Interviewer: The target is a phage head-tail joining protein from an unclassified Syntrophorhabdus, possibly one domain of it: MTIGAMNKRITIQHSTRIADGLGGWTISWADTGTVWAAIWPVSASEQVKAMGQTMTITHRIRIRHRGNIRASHRIKYGNRYFNIVAITNPNEANEYLDILAKEAA
The binder is an 81-residue minibinder, and this is the first template: MSEKLKKLIERFSGLLRLMKFLKKNLKKEKHIEIVEDYEDAHNSIVAQAKSGKISADKFYTYMSKMEKFFLKEAKEILKEE

A model of the two together, with the target as the first chain:
Amino acid sequence: MTIGAMNKRITIQHSTRIADGLGGWTISWADTGTVWAAIWPVSASEQVKAMGQTMTITHRIRIRHRGNIRASHRIKYGNRYFNIVAITNPNEANEYLDILAKEAA
Amino acid sequence: MSEKLKKLIERFSGLLRLMKFLKKNLKKEKHIEIVEDYEDAHNSIVAQAKSGKISADKFYTYMSKMEKFFLKEAKEILKEE
């Protein structure tokens, strides 16, 4: 409902597969770009609601609307990493994106 | 709105004017998009301060950080244009 201050500089990363030399693959992360974002923890009620839909989320991250972000990306903020659970475009307005994310341990 | 916040918004009005100037005059779309991201971030911080959701001290801290990032990135953009 309320747009938070976009005061955090985050990096959006994409995964690539790199051959391991043994017939298999490892996952490597590379930077896609940096943007300003608002980040806040989800409330207890939001966590319970998400768990009822088999989603585990810890944070909501808001960025300016853009087309080159997918659930297969991850978000880096300093030494913190967030896996993307869902991306929404509130009211289909193309104003901003809300990213539901789980912080990696 | 407090007199302290009014002065702080004015302090950073030159930054917004530079963002708008670059947005209008840069040639490459990728560079324009970077400036637009900064302008949107600037406006979001102003809105939060005007609504009372962040203090004037936090407003100054956030805007000062953004100013430093923007000026550094703008220099790189201008080298590449």
Structures and outcomes here are computed, not measured: the effect of each sequence change is inferred from how a structure prediction model rates the interface. True or false: Y to R at position 38 plus Q to K at position 48, both on binder helix 2, would cost the binder some of its binding to the target?

Designer: The template has no dependable predicted pose, so I can't say what Y38 or Q48 touches. As for the outcome, true: some binding is predicted to be lost. The mutant has no dependable pose either, so the contacts offer no explanation. The template stays as it was.

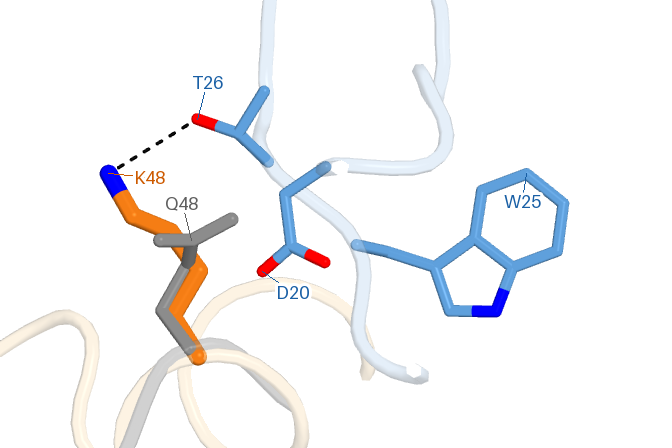
Close-up of Q to K at position 48, with the old side chain gray, the new one orange and target residues D20, W25 and T26 blue. Here and below, any dashes link polar atoms that lie close in one sampled model; the description keeps to bonds found in a majority of the models.

Interviewer: Take three replacements together: A to Y at position 41 on helix 2, K to Y at position 53 in a loop, and K to H at position 65 on helix 3. Do they strengthen or weaken the complex?

Designer: The old residues have no readable contacts. The prediction is a stronger complex, and all three replacements carry forward. The binder now has a confident pose. Y41 lies against the target's I3 and W36, and its side chain hydrogen-bonds to the backbone of G4 and M6. Y53 rests on T2, while H65 touches W36 and hydrogen-bonds to the backbone of N7. Y41 probably helps by offering a broad ring and a polar hydroxyl where alanine has neither, but the trial doesn't separate the three.

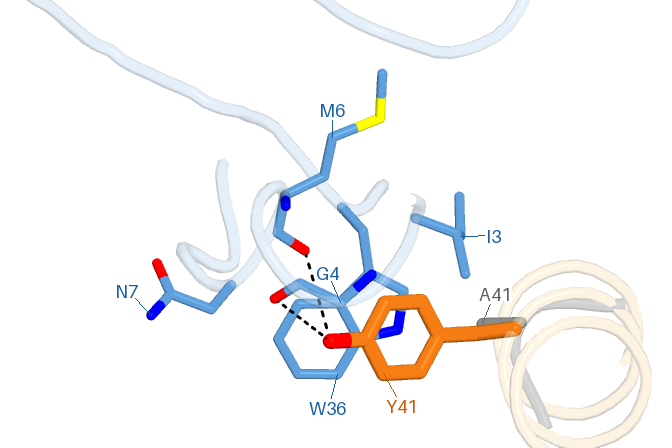
Close-up of A to Y at position 41, with target residues I3, G4, M6, N7 and W36.

Interviewer: Could M to I at position 66 cost the binder some of its grip? M66 is on helix 3, against the target's W36.

Designer: Yes, the predicted grip loosens, and by a lot. The confident pose disappears, so I66 has no contacts to report. Isoleucine is also greasy, so the likely problem is shape: it is branched and stiffer than the slim, flexible methionine. The template keeps M66.

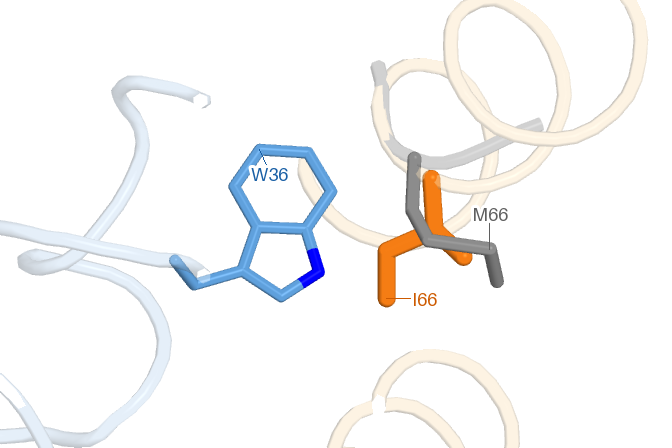
Close-up of M to I at position 66, with target residue W36.

Interviewer: What is the expected outcome of Y to A at position 62, M to W at position 66 and E to Q at position 73, all on helix 3?

Designer: In the template, Y62 covers the target's G4 and M66 lies against W36. E73 forms a salt bridge with R9, and also touches and hydrogen-bonds to T34. Binding is probably much diminished, and no reliable pose remains. The mutant gives up an aromatic ring, a flexible side chain and a negative charge at once, so the blame can't be divided. The template is unchanged.

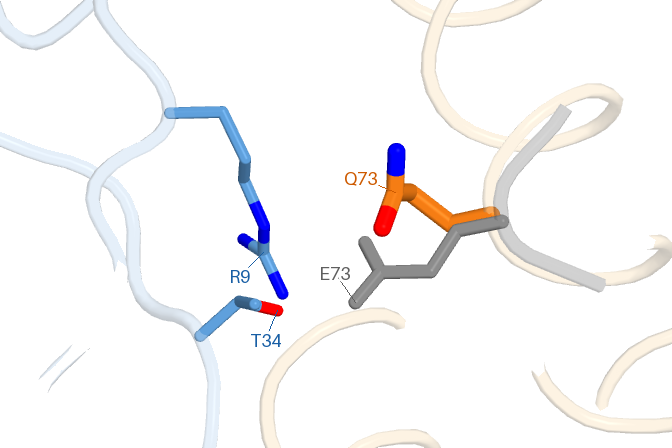
Close-up of E to Q at position 73, with target residues R9 and T34.

Interviewer: Does the mutant with Y to D at position 38 lose affinity for the target? Y38 lies against R9 and W36 and hydrogen-bonds to R9.

Designer: Yes, a large loss of affinity is predicted, and the pose can no longer be trusted. Aspartate could suit R9 by charge, but it is small and has no ring to cover W36, which may be why it fails here. Y38 stays.

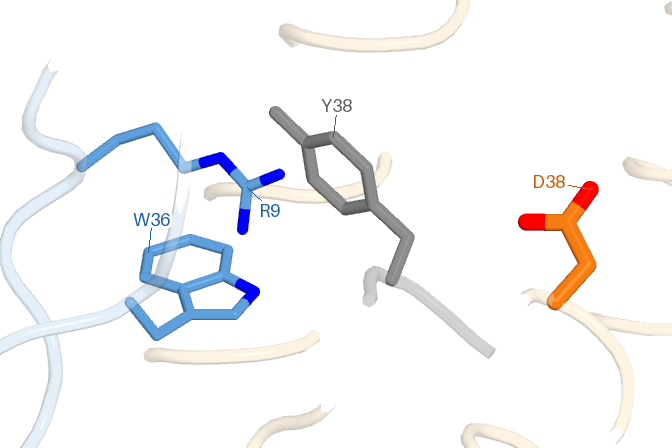
Close-up of Y to D at position 38, with target residues R9 and W36.

Interviewer: True or false: Y to L at position 62 would cost the binder some of its binding? That tyrosine covers G4.

Designer: True, and the predicted loss is large. The model finds no convincing placement for the mutant. Leucine is greasy but lacks the ring and the hydroxyl, so greasiness alone is probably not enough at this spot. The template keeps Y62.

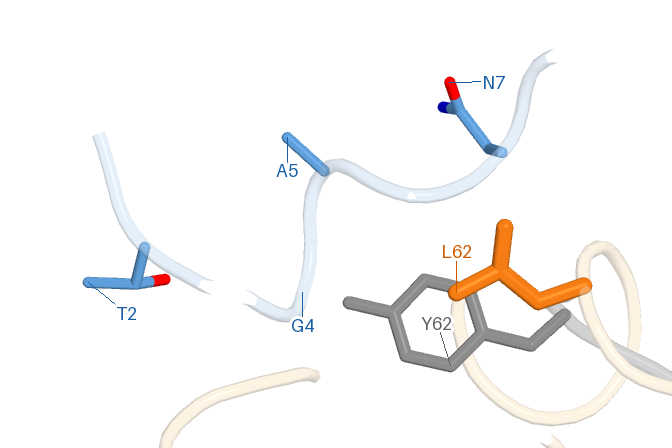
Close-up of Y to L at position 62, with target residues T2, G4, A5 and N7.

Interviewer: Do Y to L at position 38, Y to H at position 41 and E to Y at position 73 together strengthen or weaken the complex?

Designer: Y38 touches R9 and W36; Y41 lies against I3 and W36 and bonds to the backbone of G4 and M6; E73 pairs with R9 and reaches T34. The complex is predicted to be far weaker, with its pose lost. Two large phenol rings and an acid facing an arginine all go, which probably hurts, though no single replacement can be blamed. Nothing carries forward.

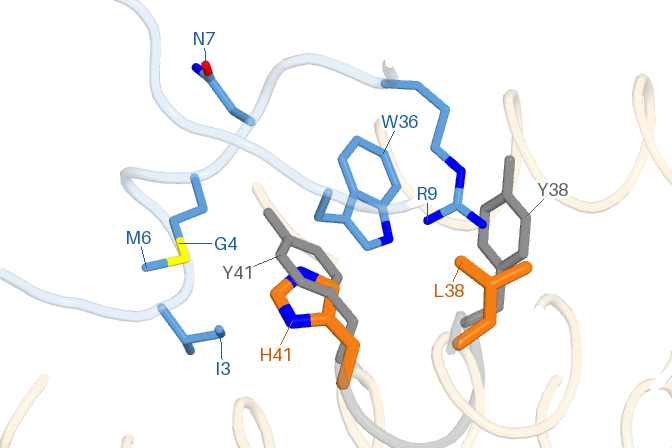
Close-up of Y to H at position 41 and Y to L at position 38, with target residues I3, G4, M6, N7, R9 and W36.

Interviewer: Could I to S at position 34, K to Q at position 68 and E to K at position 73 cost the binder some of its grip?

Designer: I34, on helix 2, rests on the target's G33. K68 has no steady contact, and E73 holds R9 and T34. Yes, the grip is predicted to loosen severely, leaving no pose to interpret. K73 would put a positive charge where the template's acid meets R9, a likely source of repulsion, but the other two changes cloud the picture. The template stands.

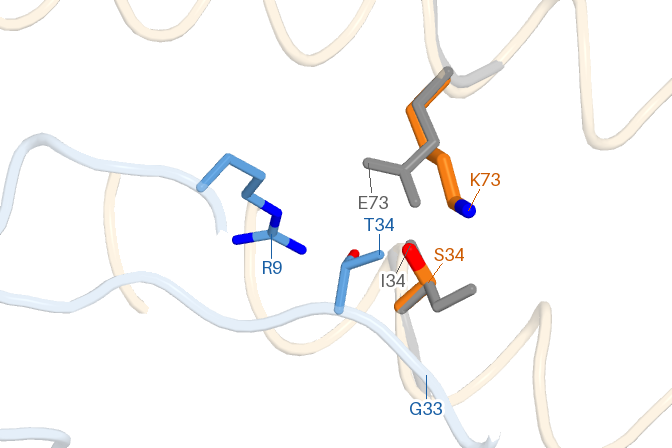
Close-up of E to K at position 73 and I to S at position 34, with target residues R9, G33 and T34.

Interviewer: What is the expected outcome of I to Y at position 34, D to S at position 37 and M to E at position 66?

Designer: I34 rests on G33 and M66 on W36. D37, on helix 2, forms a salt bridge with R9, touches V35 and bonds to the backbone of W36. Binding is probably much diminished, again without a usable pose. Serine can't replace the charge facing R9, and glutamate puts a charge beside W36's ring; either could contribute. The template is kept.

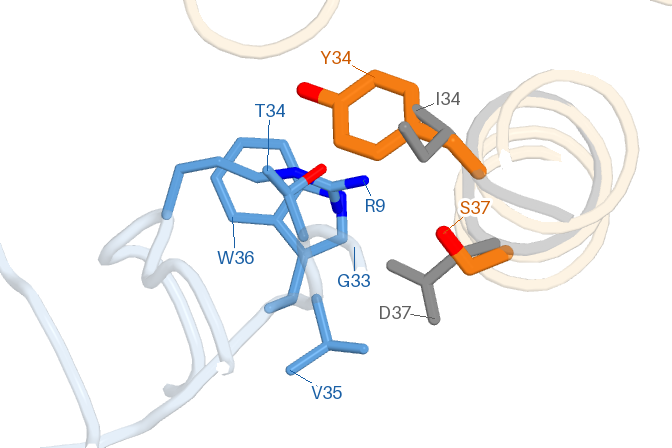
Close-up of D to S at position 37 and I to Y at position 34, with target residues R9, G33, T34, V35 and W36.

Interviewer: Does the mutant with S to E at position 44 lose affinity? S44 is on helix 2, against I3.

Designer: No, it is predicted to gain a great deal, and E44 joins the template. E44 still lies against I3. Elsewhere, Q48 now bonds to the backbone of I3, and Y53 touches M1 and bonds to its backbone. Some contacts disappear: I34 with G33, D37 with the backbone of W36, and the E73 hydrogen bond to T34. Glutamate's longer chain may cover I3 better, but the contacts don't fully explain so large a gain.

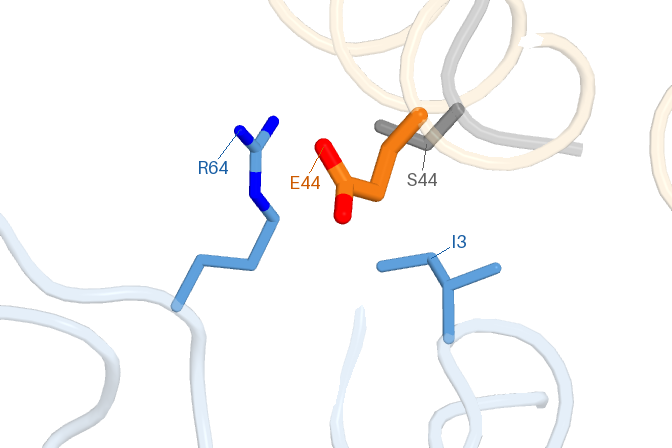
Close-up of S to E at position 44, with target residues I3 and R64.

Interviewer: True or false: D to E at position 40 with Y to F at position 53 would cost the binder some of its binding? D40 only grazes R64, while Y53 touches M1 and T2 and bonds to the backbone of M1.

Designer: False; binding is predicted to improve, and both replacements carry forward. E40 now forms a salt bridge with R64, as do D37 and E44. F53 keeps its touch on M1 and T2 but loses the hydrogen bond. Glutamate's extra length probably helps it reach R64, though the pair was not tested separately.

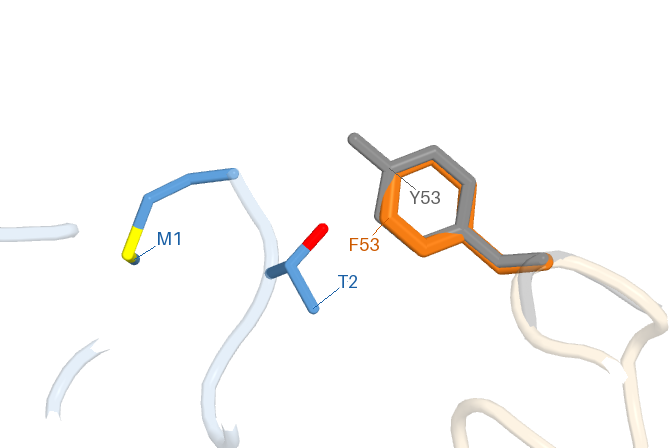
Close-up of Y to F at position 53, with target residues M1 and T2.

Interviewer: Do D to Q at position 37 and I to A at position 54 strengthen or weaken the complex?

Designer: D37 forms salt bridges with both R9 and R64 and touches V35; I54, in the loop, just brushes T2. The complex is predicted to weaken greatly, and its pose is lost. Glutamine is polar but uncharged, so it can't hold two arginines by charge. That is the likelier cause, though I54 changed too. The template keeps both residues.

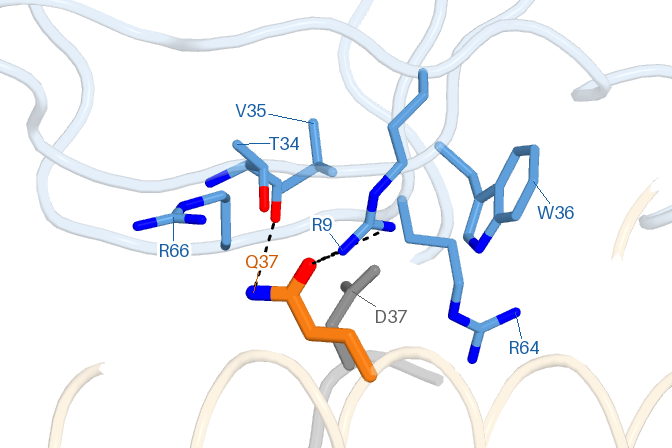
Close-up of D to Q at position 37, with target residues R9, T34, V35, W36, R64 and R66.

Interviewer: Could E to D at position 40 and Y to L at position 41 cost the binder some of its grip?

Designer: E40 pairs with R64, and Y41 lies against I3 and W36 while bonding to the backbone of G4 and M6. Yes, a severe loosening is predicted, with no trustworthy pose. Leucine lacks the ring and the hydroxyl, and aspartate is shorter than glutamate. Either could matter, and the trial can't separate them. The template is unchanged.

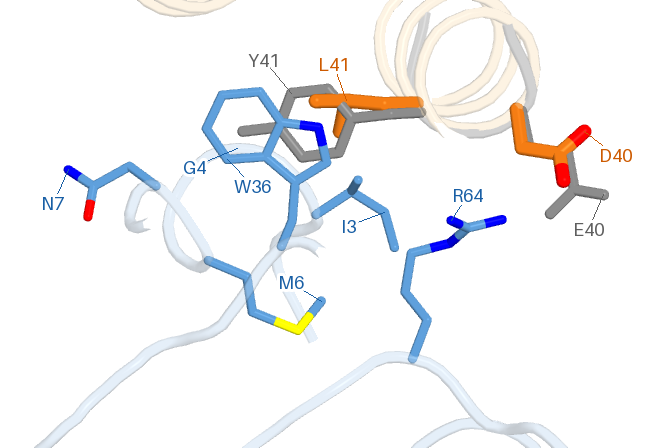
Close-up of Y to L at position 41 and E to D at position 40, with target residues I3, G4, M6, N7, W36 and R64.

Interviewer: What is the expected outcome of Y to D at position 38, now in the newer template? Y38 still lies against R9 and W36.

Designer: Probably much diminished binding, as in the older template, and again no firm pose. The lost ring over W36 remains a reasonable suspect. Y38 stays.

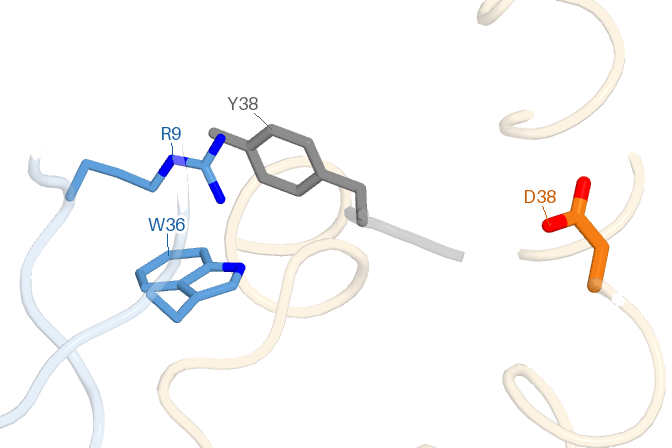
Close-up of Y to D at position 38 in the newer template, with target residues R9 and W36.

Interviewer: Does a mutant combining Y to D at position 38, F to K at position 53 and F to L at position 69 lose affinity? Y38 and F69, the latter on helix 3, both touch R9 and W36; F53 touches M1 and T2.

Designer: No, it is predicted to gain affinity, and all three carry forward. D38 forms a salt bridge with R9 and a hydrogen bond to W36. L69 still covers W36, while K53 only skims T2. Y41 now reaches M6, though E44 loses its salt bridge with R64. Opposite charges suit D38 and R9, but D38 alone fails, so it seems to need one or both partners. Which one is unresolved.

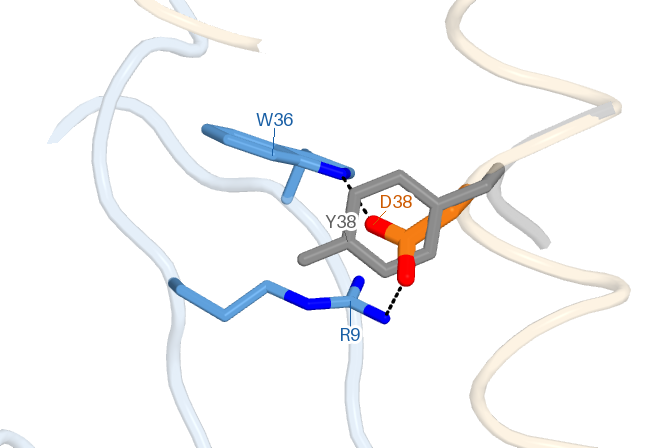
Close-up of Y to D at position 38 in the triple mutant, with target residues R9 and W36.

Interviewer: True or false: D to T at position 38, I to A at position 45 and H to Y at position 65 would cost the binder some of its binding?

Designer: D38 holds R9 and W36, I45 on helix 2 covers I3, and H65 touches N7 and bonds to its backbone. True, some binding is predicted to be lost, though the pose survives. T38 still hydrogen-bonds to R9 and W36 but has no charge, A45 hardly reaches I3, and Y65 touches N7 without the hydrogen bond. Each is a plausible small cost. The template stays.

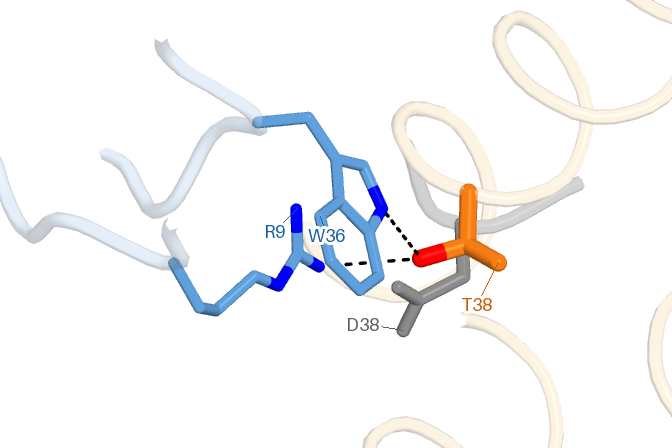
Close-up of D to T at position 38, with target residues R9 and W36.

Interviewer: Do E to M at position 44 and I to L at position 54 strengthen or weaken the complex? E44 lies against I3, and I54 against T2.

Designer: They weaken it greatly, by the prediction, and the pose dissolves. Methionine is about as long as glutamate but uncharged, so the acid may matter at position 44. The shared change at position 54 leaves that open. Neither is kept.

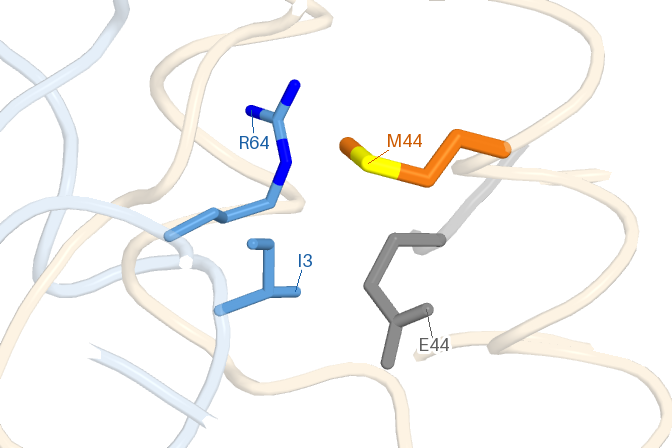
Close-up of E to M at position 44, with target residues I3 and R64.

Interviewer: Could Y to G at position 41 cost the binder some of its grip? Y41 lies against I3, M6 and W36 and bonds to the backbone of M6.

Designer: Yes, a drastic loss of grip is predicted, and no pose holds up. Glycine has no side chain to make any of those contacts, and it tends to loosen a helix. Here the replacement stands alone, so the loss belongs to position 41. The template keeps Y41.

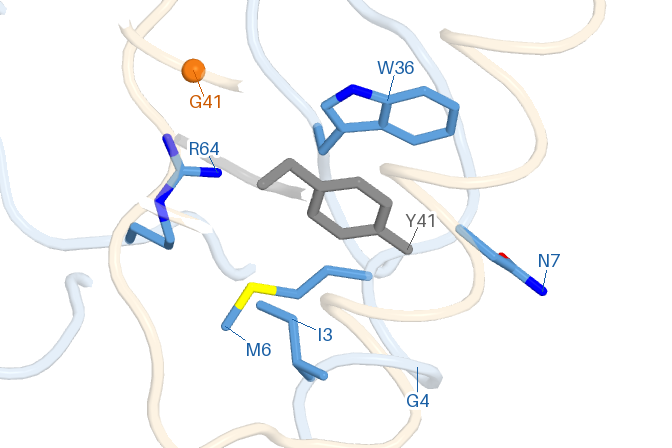
Close-up of Y to G at position 41, with target residues I3, G4, M6, N7, W36 and R64.

Interviewer: What is the expected outcome of D to E at position 37, D to Y at position 38 and M to L at position 66?

Designer: D37 pairs with R9 and R64 and touches V35, D38 holds R9 and W36, and M66 lies against W36. Binding is probably much diminished, with the pose gone. E37 keeps the charge but is longer, Y38 gives up a charge, and L66 is branched. Any of these may contribute. The template stands.

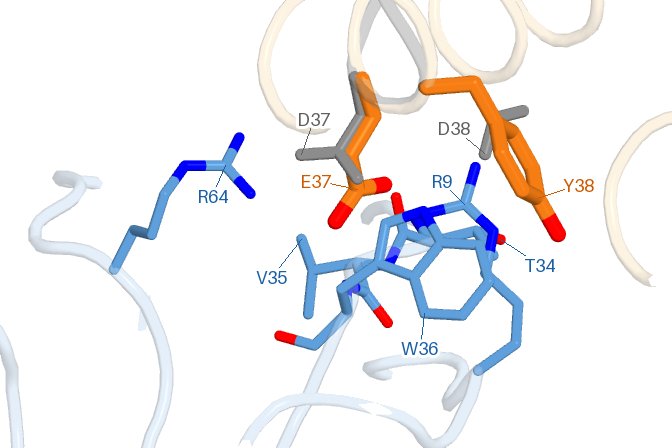
Close-up of D to E at position 37 and D to Y at position 38, with target residues R9, T34, V35, W36 and R64.

Interviewer: Which design is best overall?

Designer: The mutant that brought in D38, K53 and L69 is predicted to be far better than the starting design, and it has a confident modelled interface: MSEKLKKLIERFSGLLRLMKFLKKNLKKEKHIEIVEDDEEYHNEIVAQAKSGKISADKFYTYMSHMEKLFLKEAKEILKEE

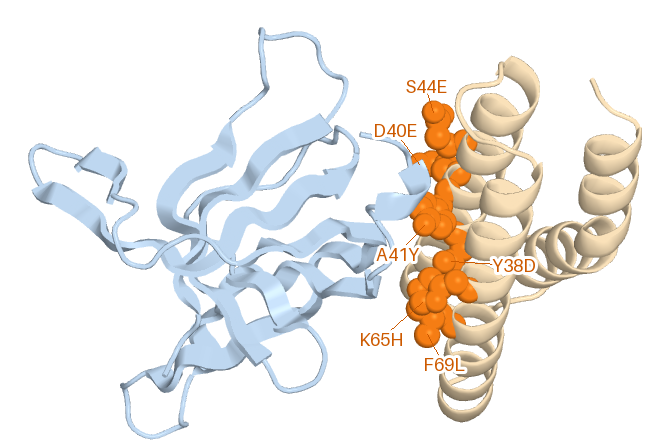
The whole final complex, with the target pale blue, the binder pale orange and the side chains that differ from the start shown as orange spheres.

Interviewer: So what does this target want from a binder?

Designer: The predictions favor acids on helix 2 facing the target's arginines: D37 toward R9 and R64, D38 toward R9, and E40 toward R64. E73 on helix 3 adds another acid for R9. Every mutant that changes D37 or E73 fares far worse, though always alongside other replacements. D38 is favored only in company with K53 and L69.

The greasy patch around I3, G4 and W36 favors tyrosine at positions 41 and 62, where Y to G and Y to L, each tested alone, are heavily penalized. It also favors methionine at position 66, where even isoleucine fails alone. I45 and L69 add greasy cover, H65 suits N7, and E44 brings a large predicted gain that its contacts only partly explain. Position 53 looks more forgiving, since tyrosine, phenylalanine and lysine all appear in improved designs.

The predictions advise against removing the acids near R9 and R64, trimming the tyrosines at 41 and 62, or swapping M66 for a branched, bulky or charged side chain.